The site on this Nif11 domain-containing protein from bacteria posed a mixed chemical problem: its helices presented tyrosine and tryptophan rings, a leucine and small alanines right beside acidic side chains. The binder was a nanobody of 118 residues, numbered here sequentially rather than by an antibody scheme. Every structure and every verdict on binding below came from computation, not experiment.

Target sequence: MLIQEILTKTGESTQSIVREHLMLQGFAKQSRYQAECALFEKKYGCTLDQFKQQLSVKEQENFVAEDDLLDWEYASAALEWWNDCLKSLRHVA

Starting nanobody: QVQLVEYGGGSVQAGGYLRLSCVASGSNFLLYTMGWYRQAPGKERELVASITFRRDTNYADSVKGRFTISRDNAKNTVYLQMNSLKPEDTAVYYCAAKDFISRVYDYWGQGTQVTVSS

Backbone model:
């Protein structure tokens, strides 16, 4: 059965299928990065901004905390990106 | 989207050194893999070095042990320290950025000339 036959039989458009797939990916990514941020907040007992400020005033090497800061900052930025992506996908309809 | 500006190009004698910097403007610098490419006249543009957000690096075989890529996420800047320069390193050097969702480098600087004389 050709993909075009499936689309005709189900009444689905290519755009609708792509949008739904991207939304599912977006929700999964949002959930992942929210959980990662929450784990760091629990581990350090503070917000990301507080953690950044604590580390910025120390000269002492702390490889674990510095690695965690990178991962936490990345997760926070990626979460914001996927939040904006989901907003955009909602407004396409 | 990001704008990239290269600094630090110039002319040096063989065996010398230069340090290139690339300043990124825009949001989400942390999410980019950063790279340095170069293009000599009549040749294809080639990857010289790349660095991820966690500072994992990759180098072209021709520059391993001589060049070092690094990044300063607080300053939105990536560096290329070039030691033991050879005439073969003469090229225009380009800073490039790859978004974390992309498979290719989407953003490019204007380039800076590096000339290594014998």

At the outset, the binder's CDR1 residues L30 and L31 lay along target E73, Y74, A77 and A78. In CDR2, F53 rested on target L70 and Y74, and R54 formed a salt bridge with D71. In CDR3, F100 and I101 between them covered target Y74, A78, W81 and W82.

Against the starting design, the F53G mutant won on predicted affinity and became the incumbent. Glycine gave up the ring's packing on target L70 and only grazed Y74, but CDR1 shifted its contacts: L31 reached W81, and L30 traded E73 for A77. Although F100 also lost Y74, removing the ring may have let the loops settle more comfortably.

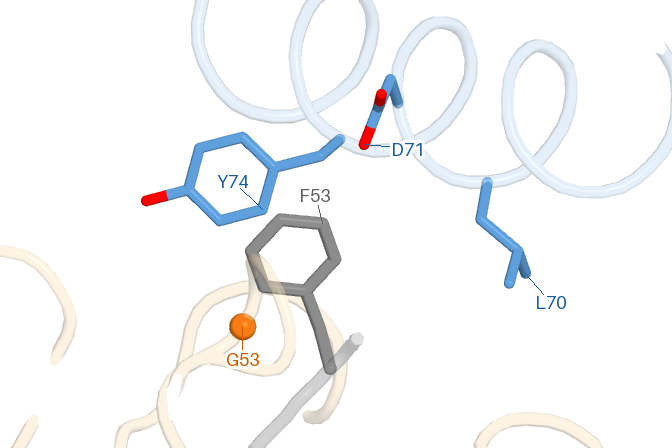
F53G beside target L70, D71 and Y74, with the old side chain in gray, the new in orange and target residues in blue. In every panel, a dashed line is a polar contact in that particular model; only those that persist from model to model count as bonds in the text.

With L31F + I101T, recognition of the target was predicted to deteriorate sharply. Binder L31 had spanned target Y74, A77, A78 and W81, while I101 lay on both tryptophans. The mutant had no reliable placement, so there were no new contacts to read, and this pair alone could not apportion blame.

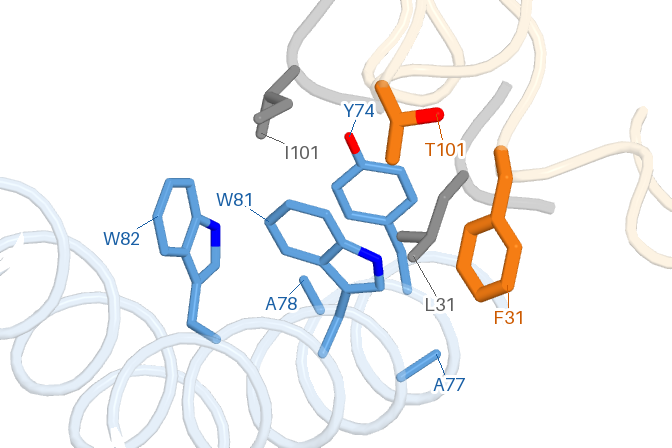
L31F + I101T with target Y74, A77, A78, W81 and W82.

If N28F + L30F + R55K + F100L were made, the prediction ran, binding would be badly compromised. In CDR1, F28 gained packing on target W81, but F30 kept only A77 and lost Y74. K55 let go of L70 and the D71 salt bridge that arginine had held, and L100 lost Y33. The losses apparently outweighed the gains, though none was isolated.

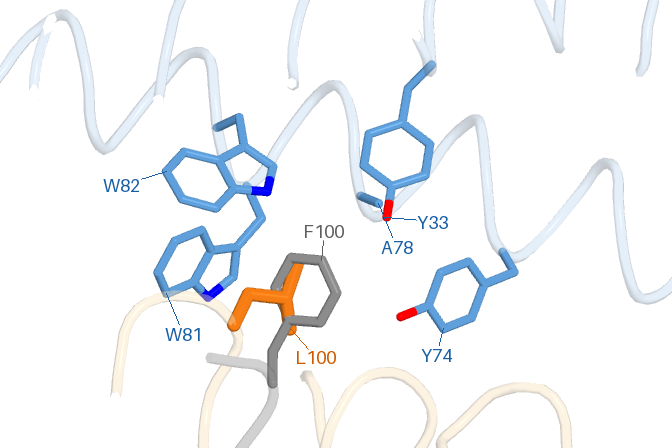
F100L with target Y33, Y74, A78, W81 and W82.

With L30I + D99F, computed affinity increased, and both replacements were carried forward. I30 lay on target E73 and Y74 rather than Y74 and A77. In CDR3, an aspartate with no stable contact became a phenylalanine resting on W81. Covering that indole plausibly helped, even though L31 lost W81 and R55 its salt bridge, but the credit belonged to the pair.

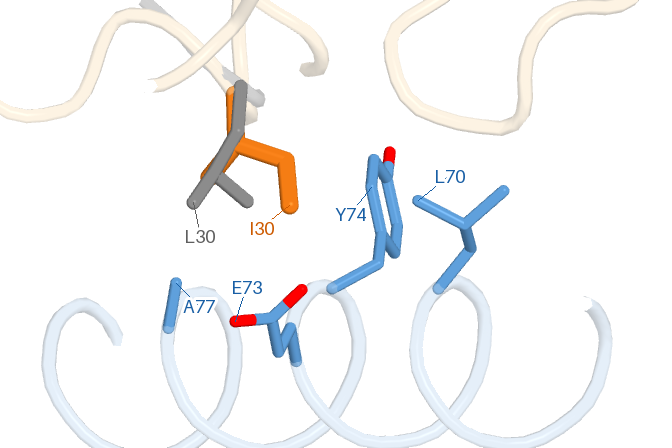
L30I with target L70, E73, Y74 and A77.

After R54K + R55H + R103N + D106G, predicted affinity was higher, and this mutant became the incumbent. Binder R54 had bridged to target E36 and D71 while sitting near the like charge of R32; lysine simply packed on D71 and Y74. H55 kept the L70 contact, and L31 regained W81. CDR3 positions 103 and 106 had no lasting target contact before or after, and the source of the gain was unclear.

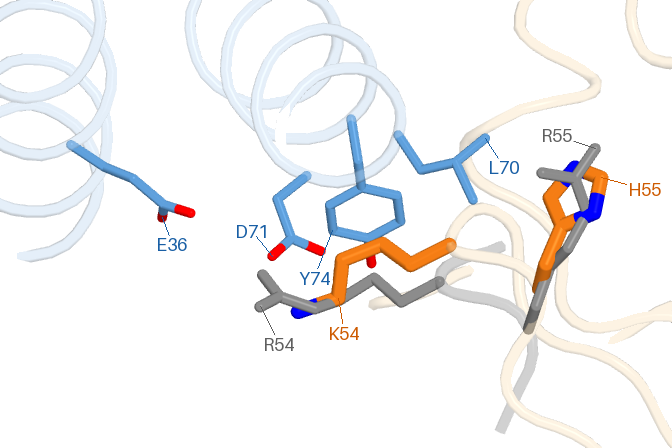
R54K + R55H with target E36, L70, D71 and Y74.

Modelled binding after G53E + F99L was much weaker. E53 packed on target Y74 and hydrogen-bonded to it, but binder I30 lost that ring, while L99 still touched W81. The glutamate may have intruded on CDR1's hold, although the smaller side chain at 99 could also have contributed.

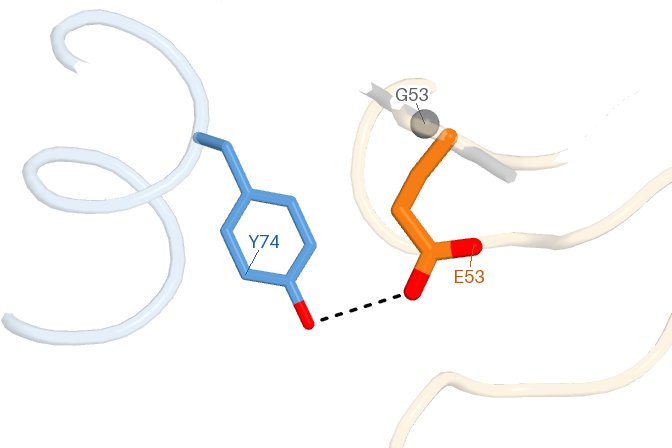
G53E with target Y74.

Against the incumbent, L31F alone lost heavily on predicted affinity. Where leucine had fitted over target A77 and A78, between Y74 and W81, phenylalanine left the complex without a dependable pose. The alanines probably formed a shallow seat too tight for a rigid ring, and this replacement could by itself account for the result with L31F + I101T.

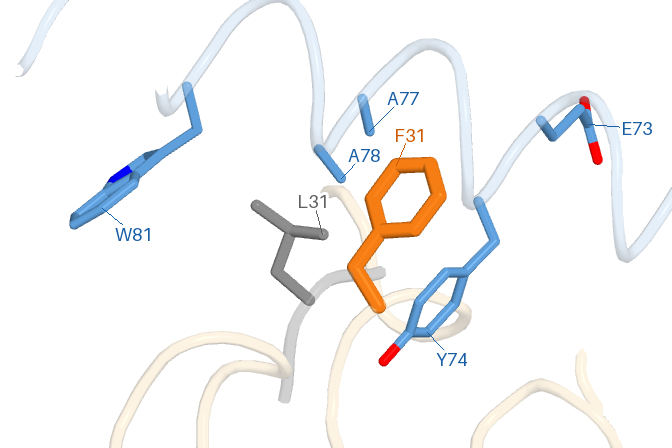
L31F with target E73, Y74, A77, A78 and W81.

With F100V, recognition was expected to deteriorate. The binder's phenylalanine had reached target Y74, A78, W81 and W82; valine just brushed Y74, and K54 lost D71 as well. Hydrophobicity was seemingly not enough without the length to reach the tryptophans.

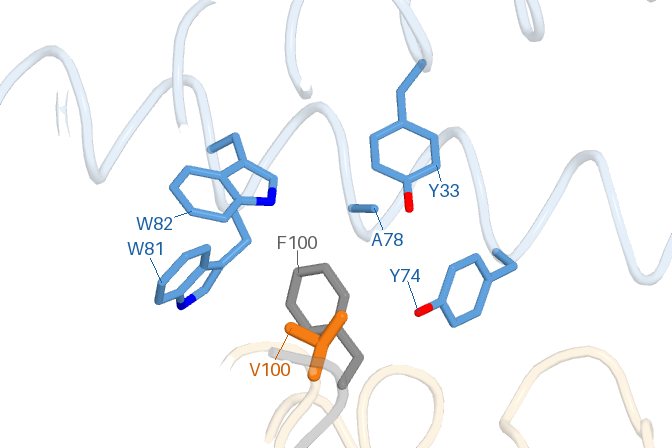
F100V with target Y33, Y74, A78, W81 and W82.

Were G53M made, binding was predicted to be severely compromised. Methionine packed on target Y74, which glycine had scarcely met, and binder K54 gained a salt bridge to D71. Yet I30 again came off Y74, suggesting that the two positions competed for the tyrosine.

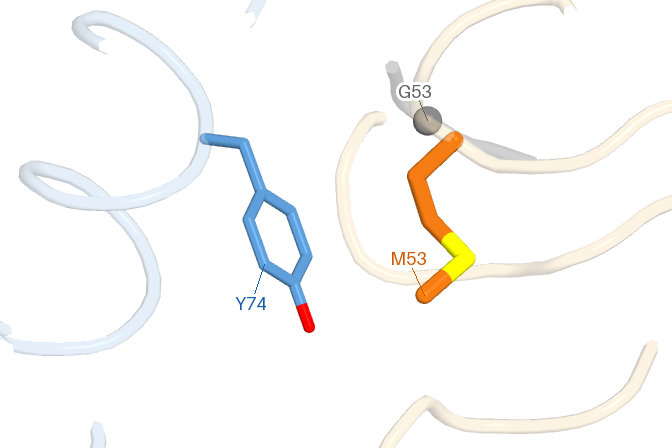
G53M with target Y74.

In the case of G53D, computed affinity decreased, though less steeply. Aspartate packed on target Y74 without dislodging binder I30, but K54 lost Y74 and L31 lost W81. Even a short side chain seemed to unsettle the surrounding contacts.

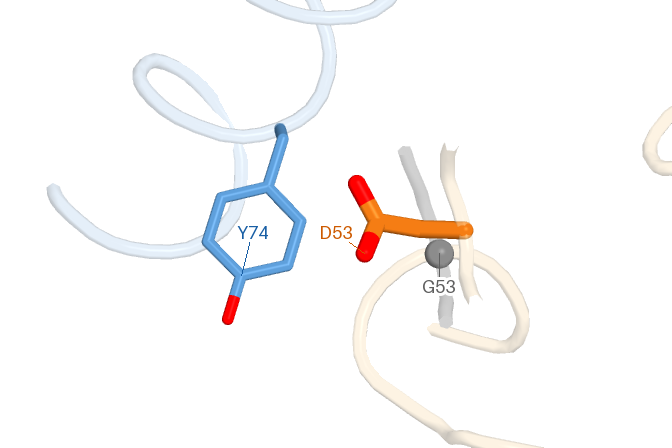
G53D with target Y74.

After K54R, predicted affinity was about the same, and the incumbent kept its lysine. Arginine stayed on target Y74 and restored the salt bridges to E36 and D71, but also the approach to R32. Attraction and repulsion may have cancelled, which suggested that R54K alone had not driven the earlier gain.

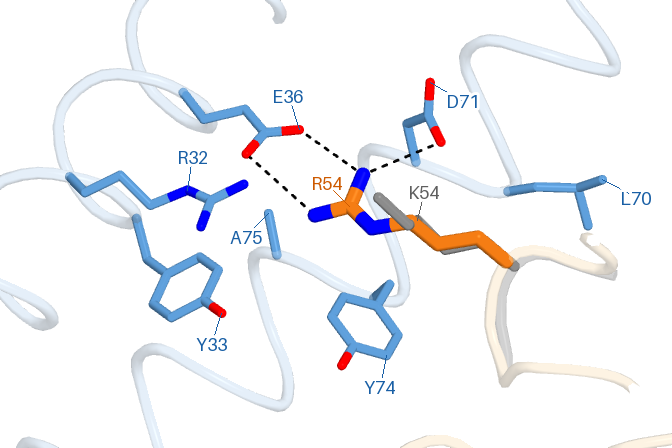
K54R with target R32, E36, D71 and Y74.

Binding after L31N + F100D was computed to be far weaker. N31 kept most of leucine's packing, apart from target W81, and hydrogen-bonded to the backbone of Y74 and A78. D100 exchanged aromatic packing for a salt bridge to K29 and hydrogen bonds to Y33, Y74 and W82, while binder I101 left W81 and picked up K29. These polar contacts probably could not repay the cost of shedding water and uncovering W81.

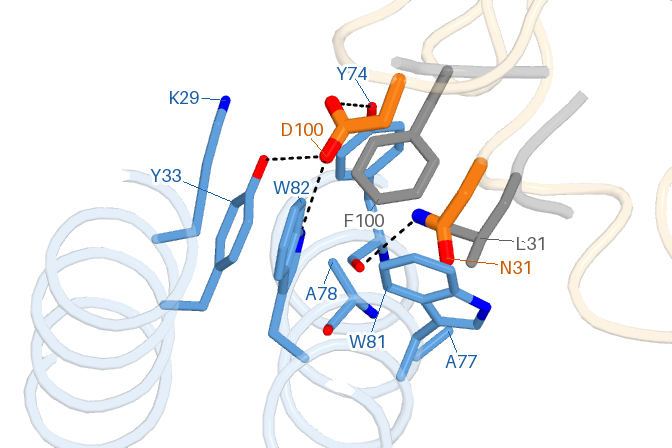
L31N + F100D with target K29, Y33, Y74, A78, W81 and W82.

Against the incumbent, I30T + L31F + K54L + H55Y lost by a wide margin on predicted affinity. The original residues had covered the target helix from L70 to W81; the mutant found no trustworthy pose. Since L31F had done that alone, little could be learned about the other replacements.

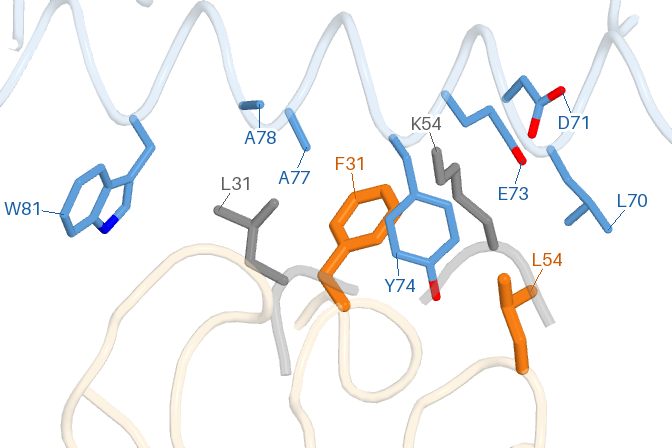
L31F + K54L with target L70, D71, Y74, A77, A78 and W81.

With I30Q, recognition was predicted to deteriorate greatly. Isoleucine had packed on target E73 and Y74; glutamine packed on L70 and E73, hydrogen-bonding to E73 and, through its backbone, to Y74. The whole pose shifted, with binder L31 leaving A78 and W81 and K54 leaving D71. The polar side chain appeared to pull the nanobody out of register.

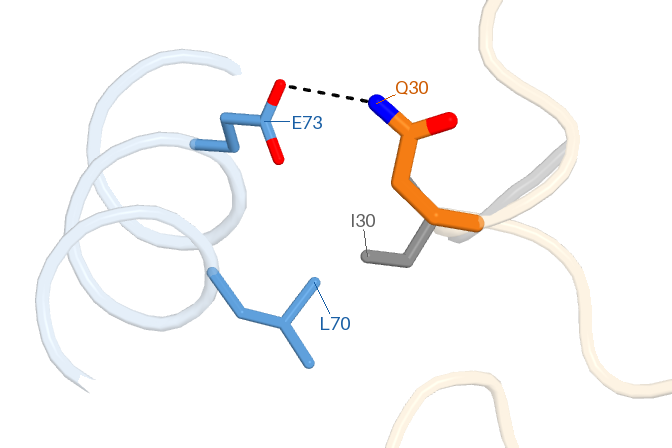
I30Q with target L70 and E73, the old binder laid onto the new pose.

If F100T were made, modelled binding would be compromised. Threonine replaced the ring's broad packing with a hydrogen bond to target Y74, and binder I101 lost W81. As with valine, the side chain was probably too short to cover the aromatic patch.

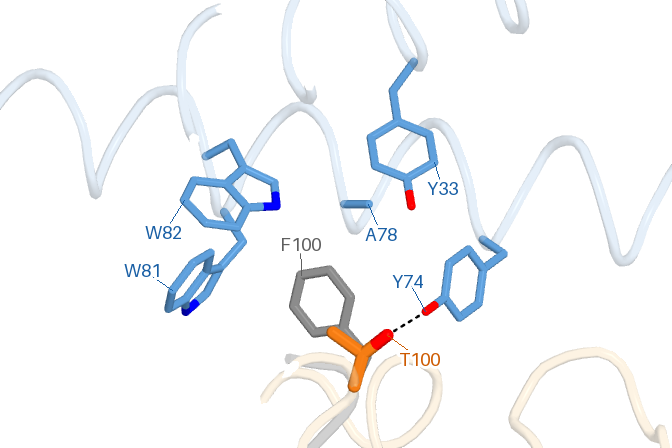
F100T with target Y33, Y74, A78, W81 and W82.

With G53L, expected affinity decreased steeply. Leucine gained packing on target Y74, but binder I30 lost it and I101 lost W82. Polar or nonpolar, every side chain tried at 53 fared worse than glycine, which pointed to a lack of room.

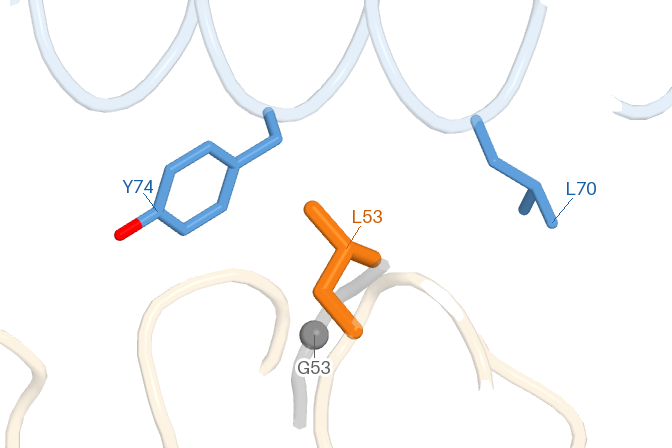
G53L with target L70 and Y74.

The best design overall therefore carried L30I + F53G + R54K + R55H + D99F + R103N + D106G. It was predicted to bind far better than the start, with moderate confidence in its modelled interface.

Final nanobody: QVQLVEYGGGSVQAGGYLRLSCVASGSNFILYTMGWYRQAPGKERELVASITGKHDTNYADSVKGRFTISRDNAKNTVYLQMNSLKPEDTAVYYCAAKFFISNVYGYWGQGTQVTVSS

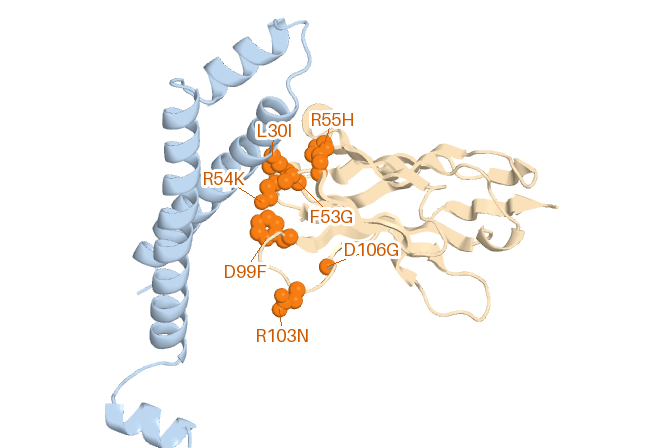
The final complex, with the target in pale blue, the binder in pale orange and side chains differing from the start as orange spheres.

Taken together, the predictions favored a close, largely nonpolar fit along the target helix from L70 to W82. In CDR1, that meant isoleucine at 30 on target E73 and Y74, and leucine at 31 over the alanines. In CDR3, it meant a large ring at 100 spanning Y74 to the tryptophans, with F99 and I101 beside it, though neither was tested alone. In CDR2, they favored glycine at 53, accepted lysine or arginine at 54 near D71, and left H55 on L70. They disfavored a side chain at 53, phenylalanine at 31, a short residue at 100, and hydrogen bonds bought at the expense of packing on Y74 and W81.